# Designing a minibinder against a DUF1775 protein

The target is a DUF1775 domain-containing protein from Caulobacteraceae.

Target sequence: MNRFTAMALALVLLPVTAQAHVTVSPSESTPGKTETYTFNVPTEGKSPTTTVELEVPPEMTIVSVNGPETAYTLTKSADRIVGVTWRVNIPPGGRQQLVVVARNPTEPSFGVQWKVHQRFADGTSADWIDPPPARPAPRTRVLPK

The binder has 63 residues, with two helices joined by a loop.

Starting binder: MSEEERILRKMQEAFEELKAMLSSGDMESREAKLREIKLFLAFMKYYLKRLREVQEEKKRESQ

Here is the predicted structure of the unmutated complex.
Amino acid sequence: MNRFTAMALALVLLPVTAQAHVTVSPSESTPGKTETYTFNVPTEGKSPTTTVELEVPPEMTIVSVNGPETAYTLTKSADRIVGVTWRVNIPPGGRQQLVVVARNPTEPSFGVQWKVHQRFADGTSADWIDPPPARPAPRTRVLPK
Amino acid sequence: MSEEERILRKMQEAFEELKAMLSSGDMESREAKLREIKLFLAFMKYYLKRLREVQEEKKRESQ
Repeated sequence: MNRFTAMALALVLLPVTAQAHVTVSPSESTPGKTETYTFNVPTEGKSPTTTVELEVPPEMTIVSVNGPETAYTLTKSADRIVGVTWRVNIPPGGRQQLVVVARNPTEPSFGVQWKVHQRFADGTSADWIDPPPARPAPRTRVLPK
Repeated sequence: MSEEERILRKMQEAFEELKAMLSSGDMESREAKLREIKLFLAFMKYYLKRLREVQEEKKRESQ
């Protein structure tokens, strides 16, 4: 009987956990369209996510934020929404979708970066803001017609 | 900033973004990397067309 073989199989079968990134969908869109963007925010690690802060790309115009107004605050500059900050409670191993409606730029863009700052209950952060060593920013490509 | 400079800046930004994407992937994403290169080239073609249009407009204005 092969108890050490079972342990070796268990080691081989240990999950290679793919890093769960903050992502945005769709990742491709068209100029001038009013698009619904969904951010998928996972909590990796042992501390819940308590705050998600979006820096609005200068190319994008936020039209609305889905969800109750008590769940988020807007940062404005000269009447333009430049930031959205959600109050959340995403437990370890959980994820949550956060949704904005935005108008795309009228010109193509190879990659519009949606910079996201994720804050955890223990006071630590994950910054999805490119470039390395920071984590990759969610991005949307606005394709040439 | 002139329209030519704005377009050139957009081209530079696209190139920097392509470099970041290609350096962050592993070999499992080889087909995805080729797709990104093809898309990048399509954007360069668009931007070059825009530069020609801007230059032609400046020529008309200088008459």

The site lies in the target's loops, combining nonpolar Pro108, Phe110, Leu143 and Pro144 with acidic Glu28 and Glu107 and basic Arg139 and Arg141. All structures, and every gain or loss in binding, are computed rather than measured. Each trial makes replacements in the parent, the best binder so far.

## Helix 1 and target Phe110

Trial 1. Binder Glu17 lies against target Phe110 and forms a salt bridge with Arg139, while binder Leu18 grazes Phe110. What does E17R+L18K do?

Prediction: Binding is impaired, and the parent stays. Both new side chains pack on target Phe110, but Arg17 puts a positive charge beside target Arg139. Repulsion is a plausible cause, though the replacements are not tested separately.

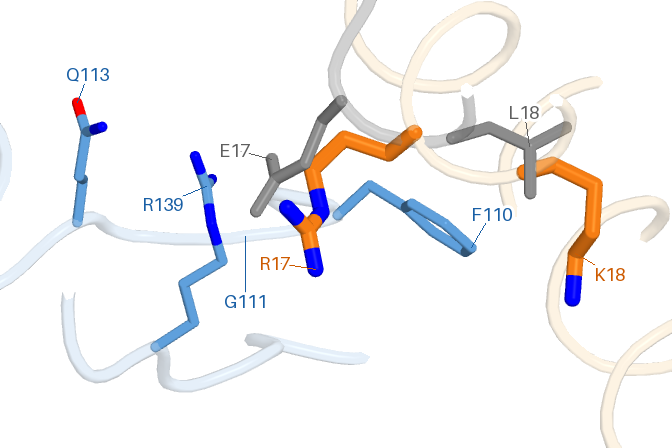
E17R+L18K near target Phe110 and Arg139, with old side chains in gray, new ones in orange and target residues in blue. In every panel, a dashed line is a polar contact in that particular model; the text counts only contacts that most of the models share.

Trial 2. Binder Glu17 and Glu36 form salt bridges with target Arg139 and Arg141, respectively. How does E17M+E36T fare?

Prediction: The modelled interaction gets stronger, and this design becomes the parent. Met17 packs against target Phe110, Gly111 and Arg139, while Thr36 only brushes Phe110 and Arg141. Nonpolar packing may be worth more here than the lost salt bridges, but this trial cannot divide the credit.

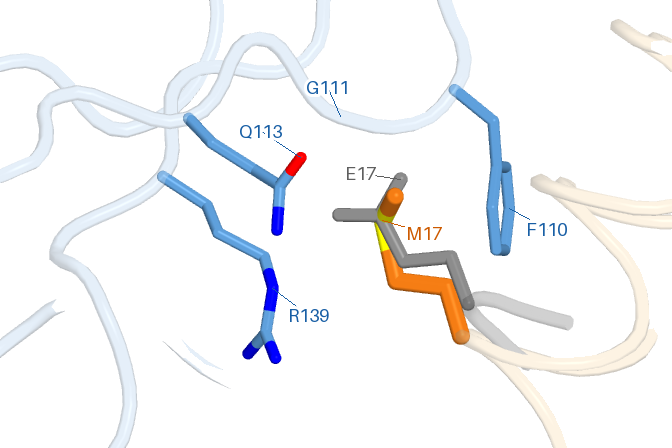
E17M beside target Phe110, Gly111 and Arg139.

Trial 3. Binder Leu18 makes only glancing contact with target Phe110. What happens with L18A?

Prediction: The replacement is tolerated without gain, so it is not kept. Ala18 packs on target Phe110, suggesting that a small side chain suffices here.

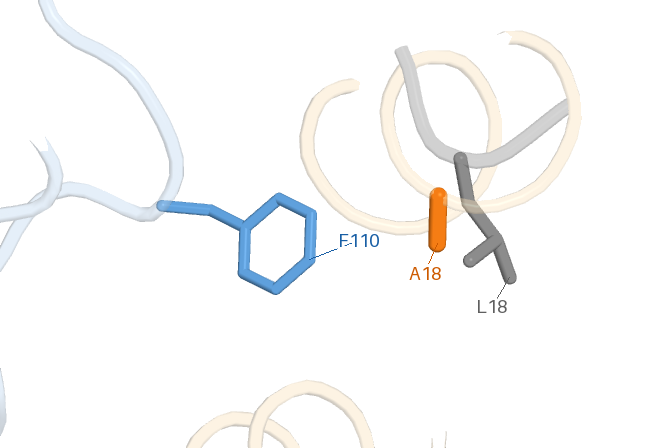
L18A beside target Phe110.

## Helix 2 and the target's loops

Trial 4. Asp26, in the binder's loop, skims target His21 and Pro136, and binder Phe40 rests on target Phe110. What follows from D26N+F40L?

Prediction: The complex is greatly destabilized, and the pair is dropped. Asn26 has no lasting target contact, while Leu40 still meets Phe110. Losing an aromatic partner for that ring could be costly, but the loop replacement may also contribute.

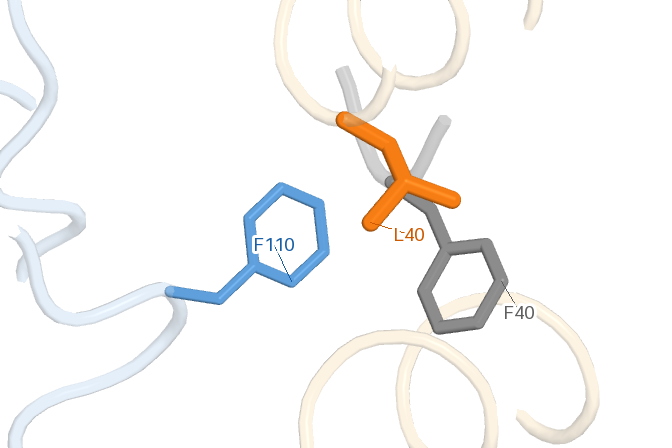
F40L beside target Phe110.

Trial 5. Binder Tyr47 lightly touches target Pro108. How does Y47H affect the complex?

Prediction: It is severely damaging and is discarded. The model cannot place this binder with confidence, so its contacts offer no explanation. Histidine is shorter and more polar, and perhaps cannot supply the tyrosine's reach or packing.

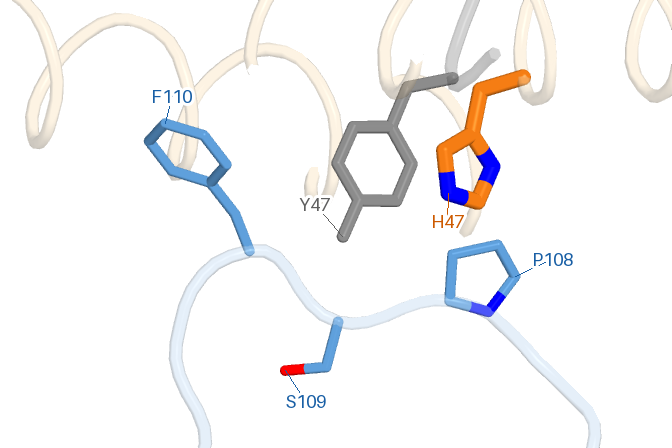
Y47H near target Pro108, Ser109 and Phe110.

Trial 6. Binder Phe40 sits against target Phe110. What does adding a hydroxyl through F40Y do?

Prediction: Binding is about the same, and the parent keeps Phe40. Tyr40 holds the same contact, so the ring they share is probably what matters.

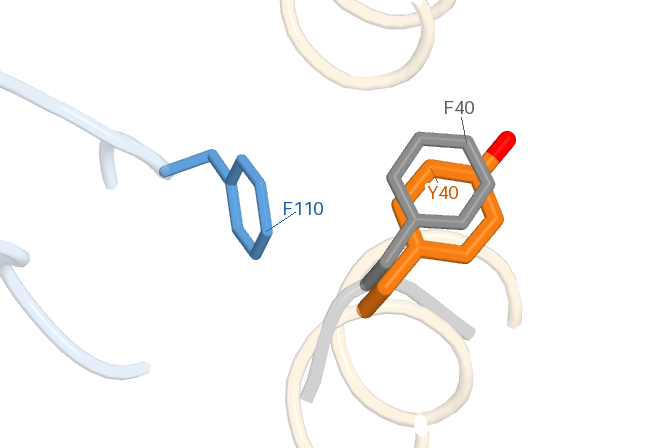
F40Y beside target Phe110.

Trial 7. Binder Phe43 spans target Pro108, Ser109, Phe110, Arg141, Leu143 and Pro144. What is the effect of F43M?

Prediction: This is expected to be a much weaker binder and is set aside. Met43 no longer reaches target Arg141 or Leu143, and binder Met17 and Leu39 lose contact with target Arg139 and Arg141, respectively. A long, flexible side chain may sit poorly here, though lost contacts alone need not explain the result.

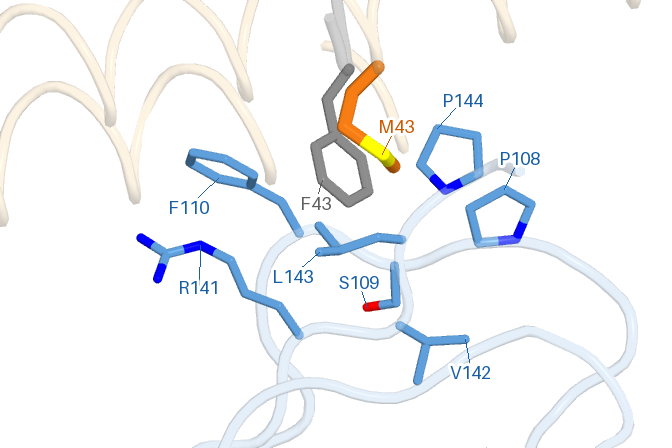
F43M among target Pro108, Phe110, Arg141, Leu143 and Pro144.

Trial 8. Binder Tyr46 lies on target Pro108 and Pro144. How does Y46W compare?

Prediction: It stabilizes the complex and is carried forward. Trp46 keeps both prolines and also reaches target Glu107, while binder Tyr47 gains a hydrogen bond to the Pro108 backbone. Proline rings pack well against aromatic faces, and the broader indole probably covers them better.

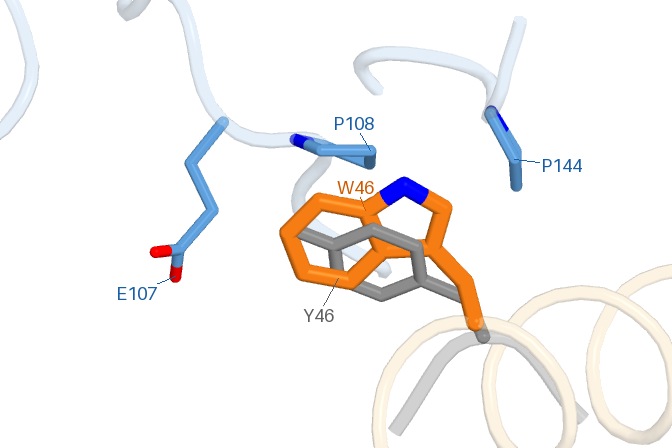
Y46W with target Glu107, Pro108 and Pro144.

Trial 9. Binder Met44 has no persistent contact with the target. Does M44Q matter?

Prediction: It is tolerated, with no advantage, and Met44 stays. Gln44 also stays clear of the target, which likely explains the indifference, although binder Tyr47 now packs on target Glu107.

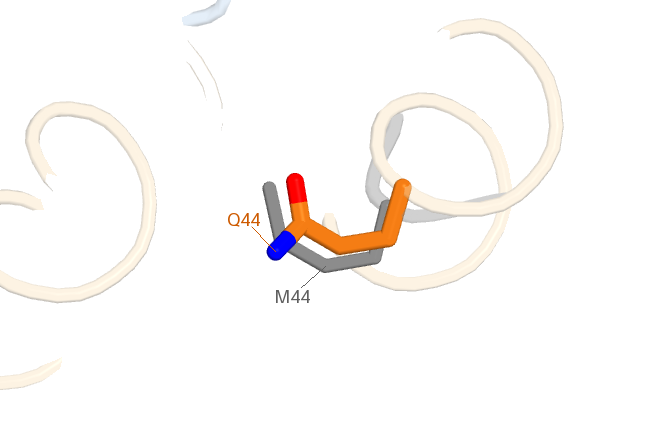
M44Q, with no target residue close enough to draw.

## The face formed by both helices

Trial 10. Binder Lys10 forms a salt bridge with target Glu59, and binder Phe40 packs on target Phe110. What comes of K10M+F40Y?

Prediction: The modelled interaction gets weaker, so neither is kept. Met10 gives up the salt bridge for a faint contact with target Pro108, Tyr40 stays on Phe110, and binder Tyr47 loses its backbone hydrogen bond. Since F40Y alone is neutral in an earlier parent, K10M is the likelier cause.

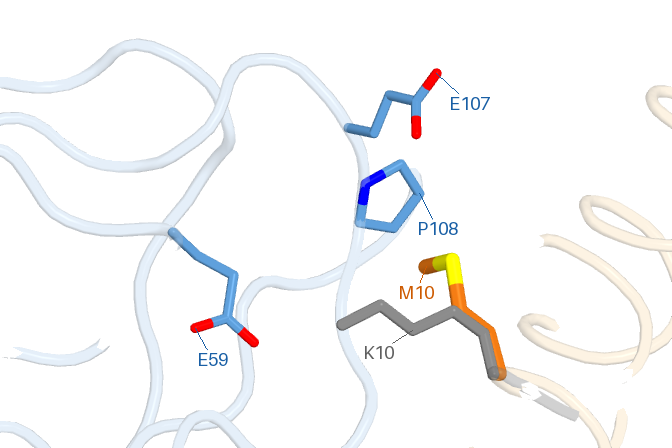
K10M near target Glu59, Glu107 and Pro108.

Trial 11. Binder Met17 now rests on target Phe110 and Gly111. What happens when M17E restores the starting residue?

Prediction: Binding is impaired, and Met17 remains. Glu17 keeps those contacts, regains the salt bridge with target Arg139 and forms a hydrogen bond with Gln113. These bonds may not repay the cost of stripping water from a charge beside Phe110. This isolates a preference for methionine over glutamate at position 17.

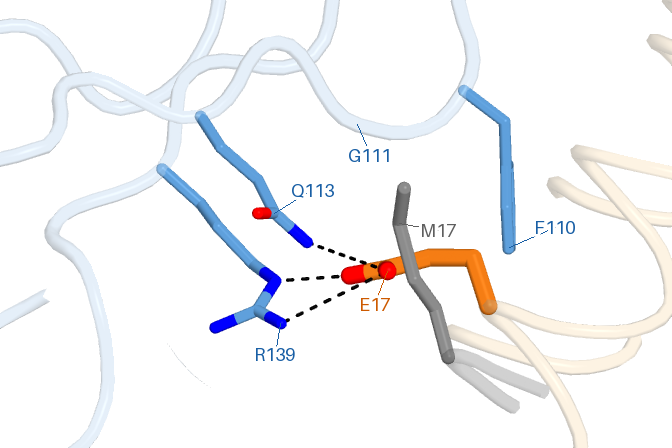
M17E with target Phe110, Gly111, Gln113 and Arg139.

Trial 12. Binder Trp46 covers target Glu107, Pro108 and Pro144. How does W46V fare?

Prediction: A weaker binder is expected, so the parent stands. Val46 reaches only target Pro144. With tryptophan also ahead of tyrosine, this position appears to reward a broad aromatic surface.

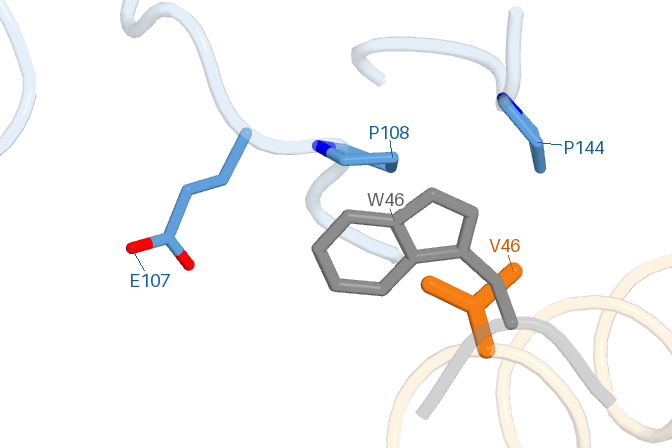
W46V near target Glu107, Pro108 and Pro144.

Trial 13. Binder Phe43 contacts target Pro108 through Phe110 and Arg141 through Pro144. What does F43V do?

Prediction: It is advantageous and joins the parent. Val43 touches only target Pro108, but binder Thr36 now packs on target Phe110, and binder Tyr47 on target Glu107 and Pro108. A compact side chain may let its neighbours settle closer, as longer phenylalanine or methionine might not. Methionine's trial precedes Trp46, however, so the surroundings differ too.

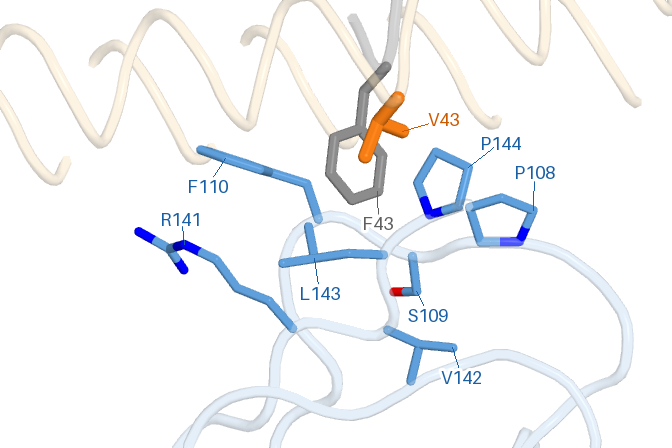
F43V among target Pro108, Phe110, Arg141, Leu143 and Pro144.

## The connecting loop and the helices

Trial 14. Gly25, in the binder's loop, makes no regular target contact. What is the effect of G25P?

Prediction: Binding is essentially unchanged, and the replacement is not adopted. Pro25 is also out of contact. Binder Met21 gains packing on target Arg139 and binder Thr36 loses it on Phe110, but the loop seems to accept a stiffer residue.

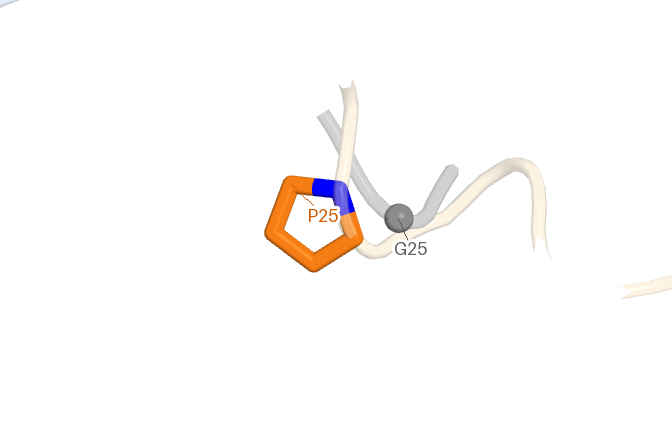
G25P, with no target residue near enough to show.

Trial 15. Binder Arg52, on helix 2, has no stable partner on the target. How does R52K compare?

Prediction: The replacement is neutral, and Arg52 stays. Lys52 keeps the charge and likewise finds no partner, so there is probably little for the interface to register.

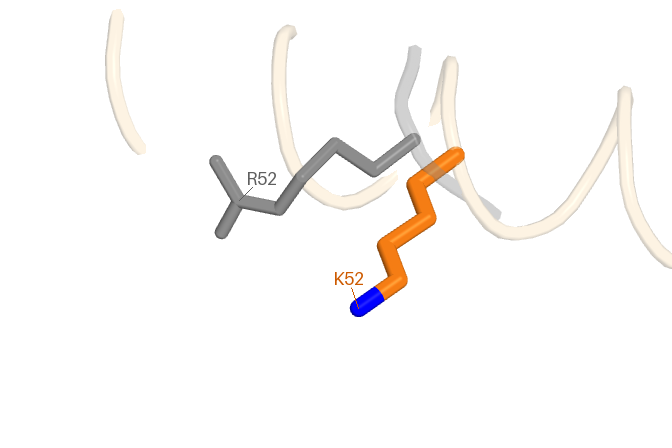
R52K, with no target residue in drawing range.

Trial 16. Binder Leu18 packs on target Phe110, and binder Arg35 forms a salt bridge with target Glu28. What results from L18M+R35N?

Prediction: The pair destabilizes the complex and is not kept. Met18 still meets target Phe110, whereas Asn35 loses steady contact with the target. The missing salt bridge is the more likely cause, since position 18 accepts alanine in an earlier parent, but neither replacement is tested alone.

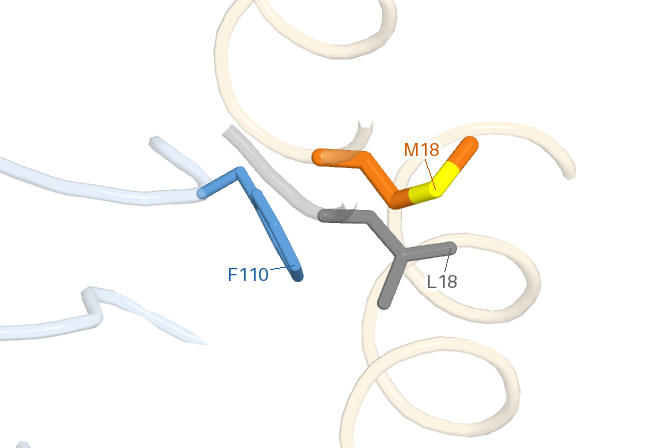
L18M beside target Phe110.

## What the target wants from a binder

The best design carries E17M+E36T+F43V+Y46W. It is predicted to bind far better than the starting binder, with a confidently modelled interface.

Final binder: MSEEERILRKMQEAFEMLKAMLSSGDMESREAKLRTIKLFLAVMKWYLKRLREVQEEKKRESQ

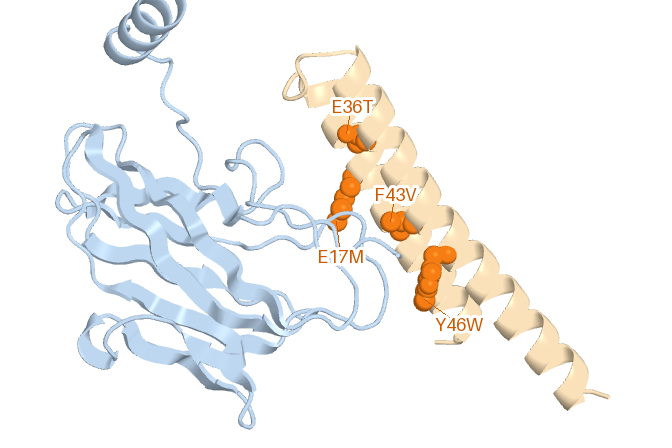
The final complex, with the target in pale blue, the binder in pale orange and side chains that differ from the start as orange spheres.

The predictions favor a largely nonpolar surround for target Phe110, formed by binder Ala14, Met17, Leu18, Thr36 and Phe40. Position 17 prefers methionine to glutamate, even at the cost of a salt bridge. Position 40 accepts phenylalanine or tyrosine, and position 18 can be small. The separate value of Thr36 is unknown.

Around target Glu107, Pro108 and Pro144, they favor broad Trp46 and Tyr47, which both packs and forms hydrogen bonds, with compact Val43 alongside. Binder Lys10 and Arg35 seem worth keeping as partners for target Glu59 and Glu28, though that evidence comes from paired replacements. Positions 25, 44 and 52 tolerate the replacements tried.

The clearest things to avoid are histidine at 47, methionine at 43 and valine at 46. Arginine at 17 and leucine at 40 are also suspect, although each appears only alongside another replacement.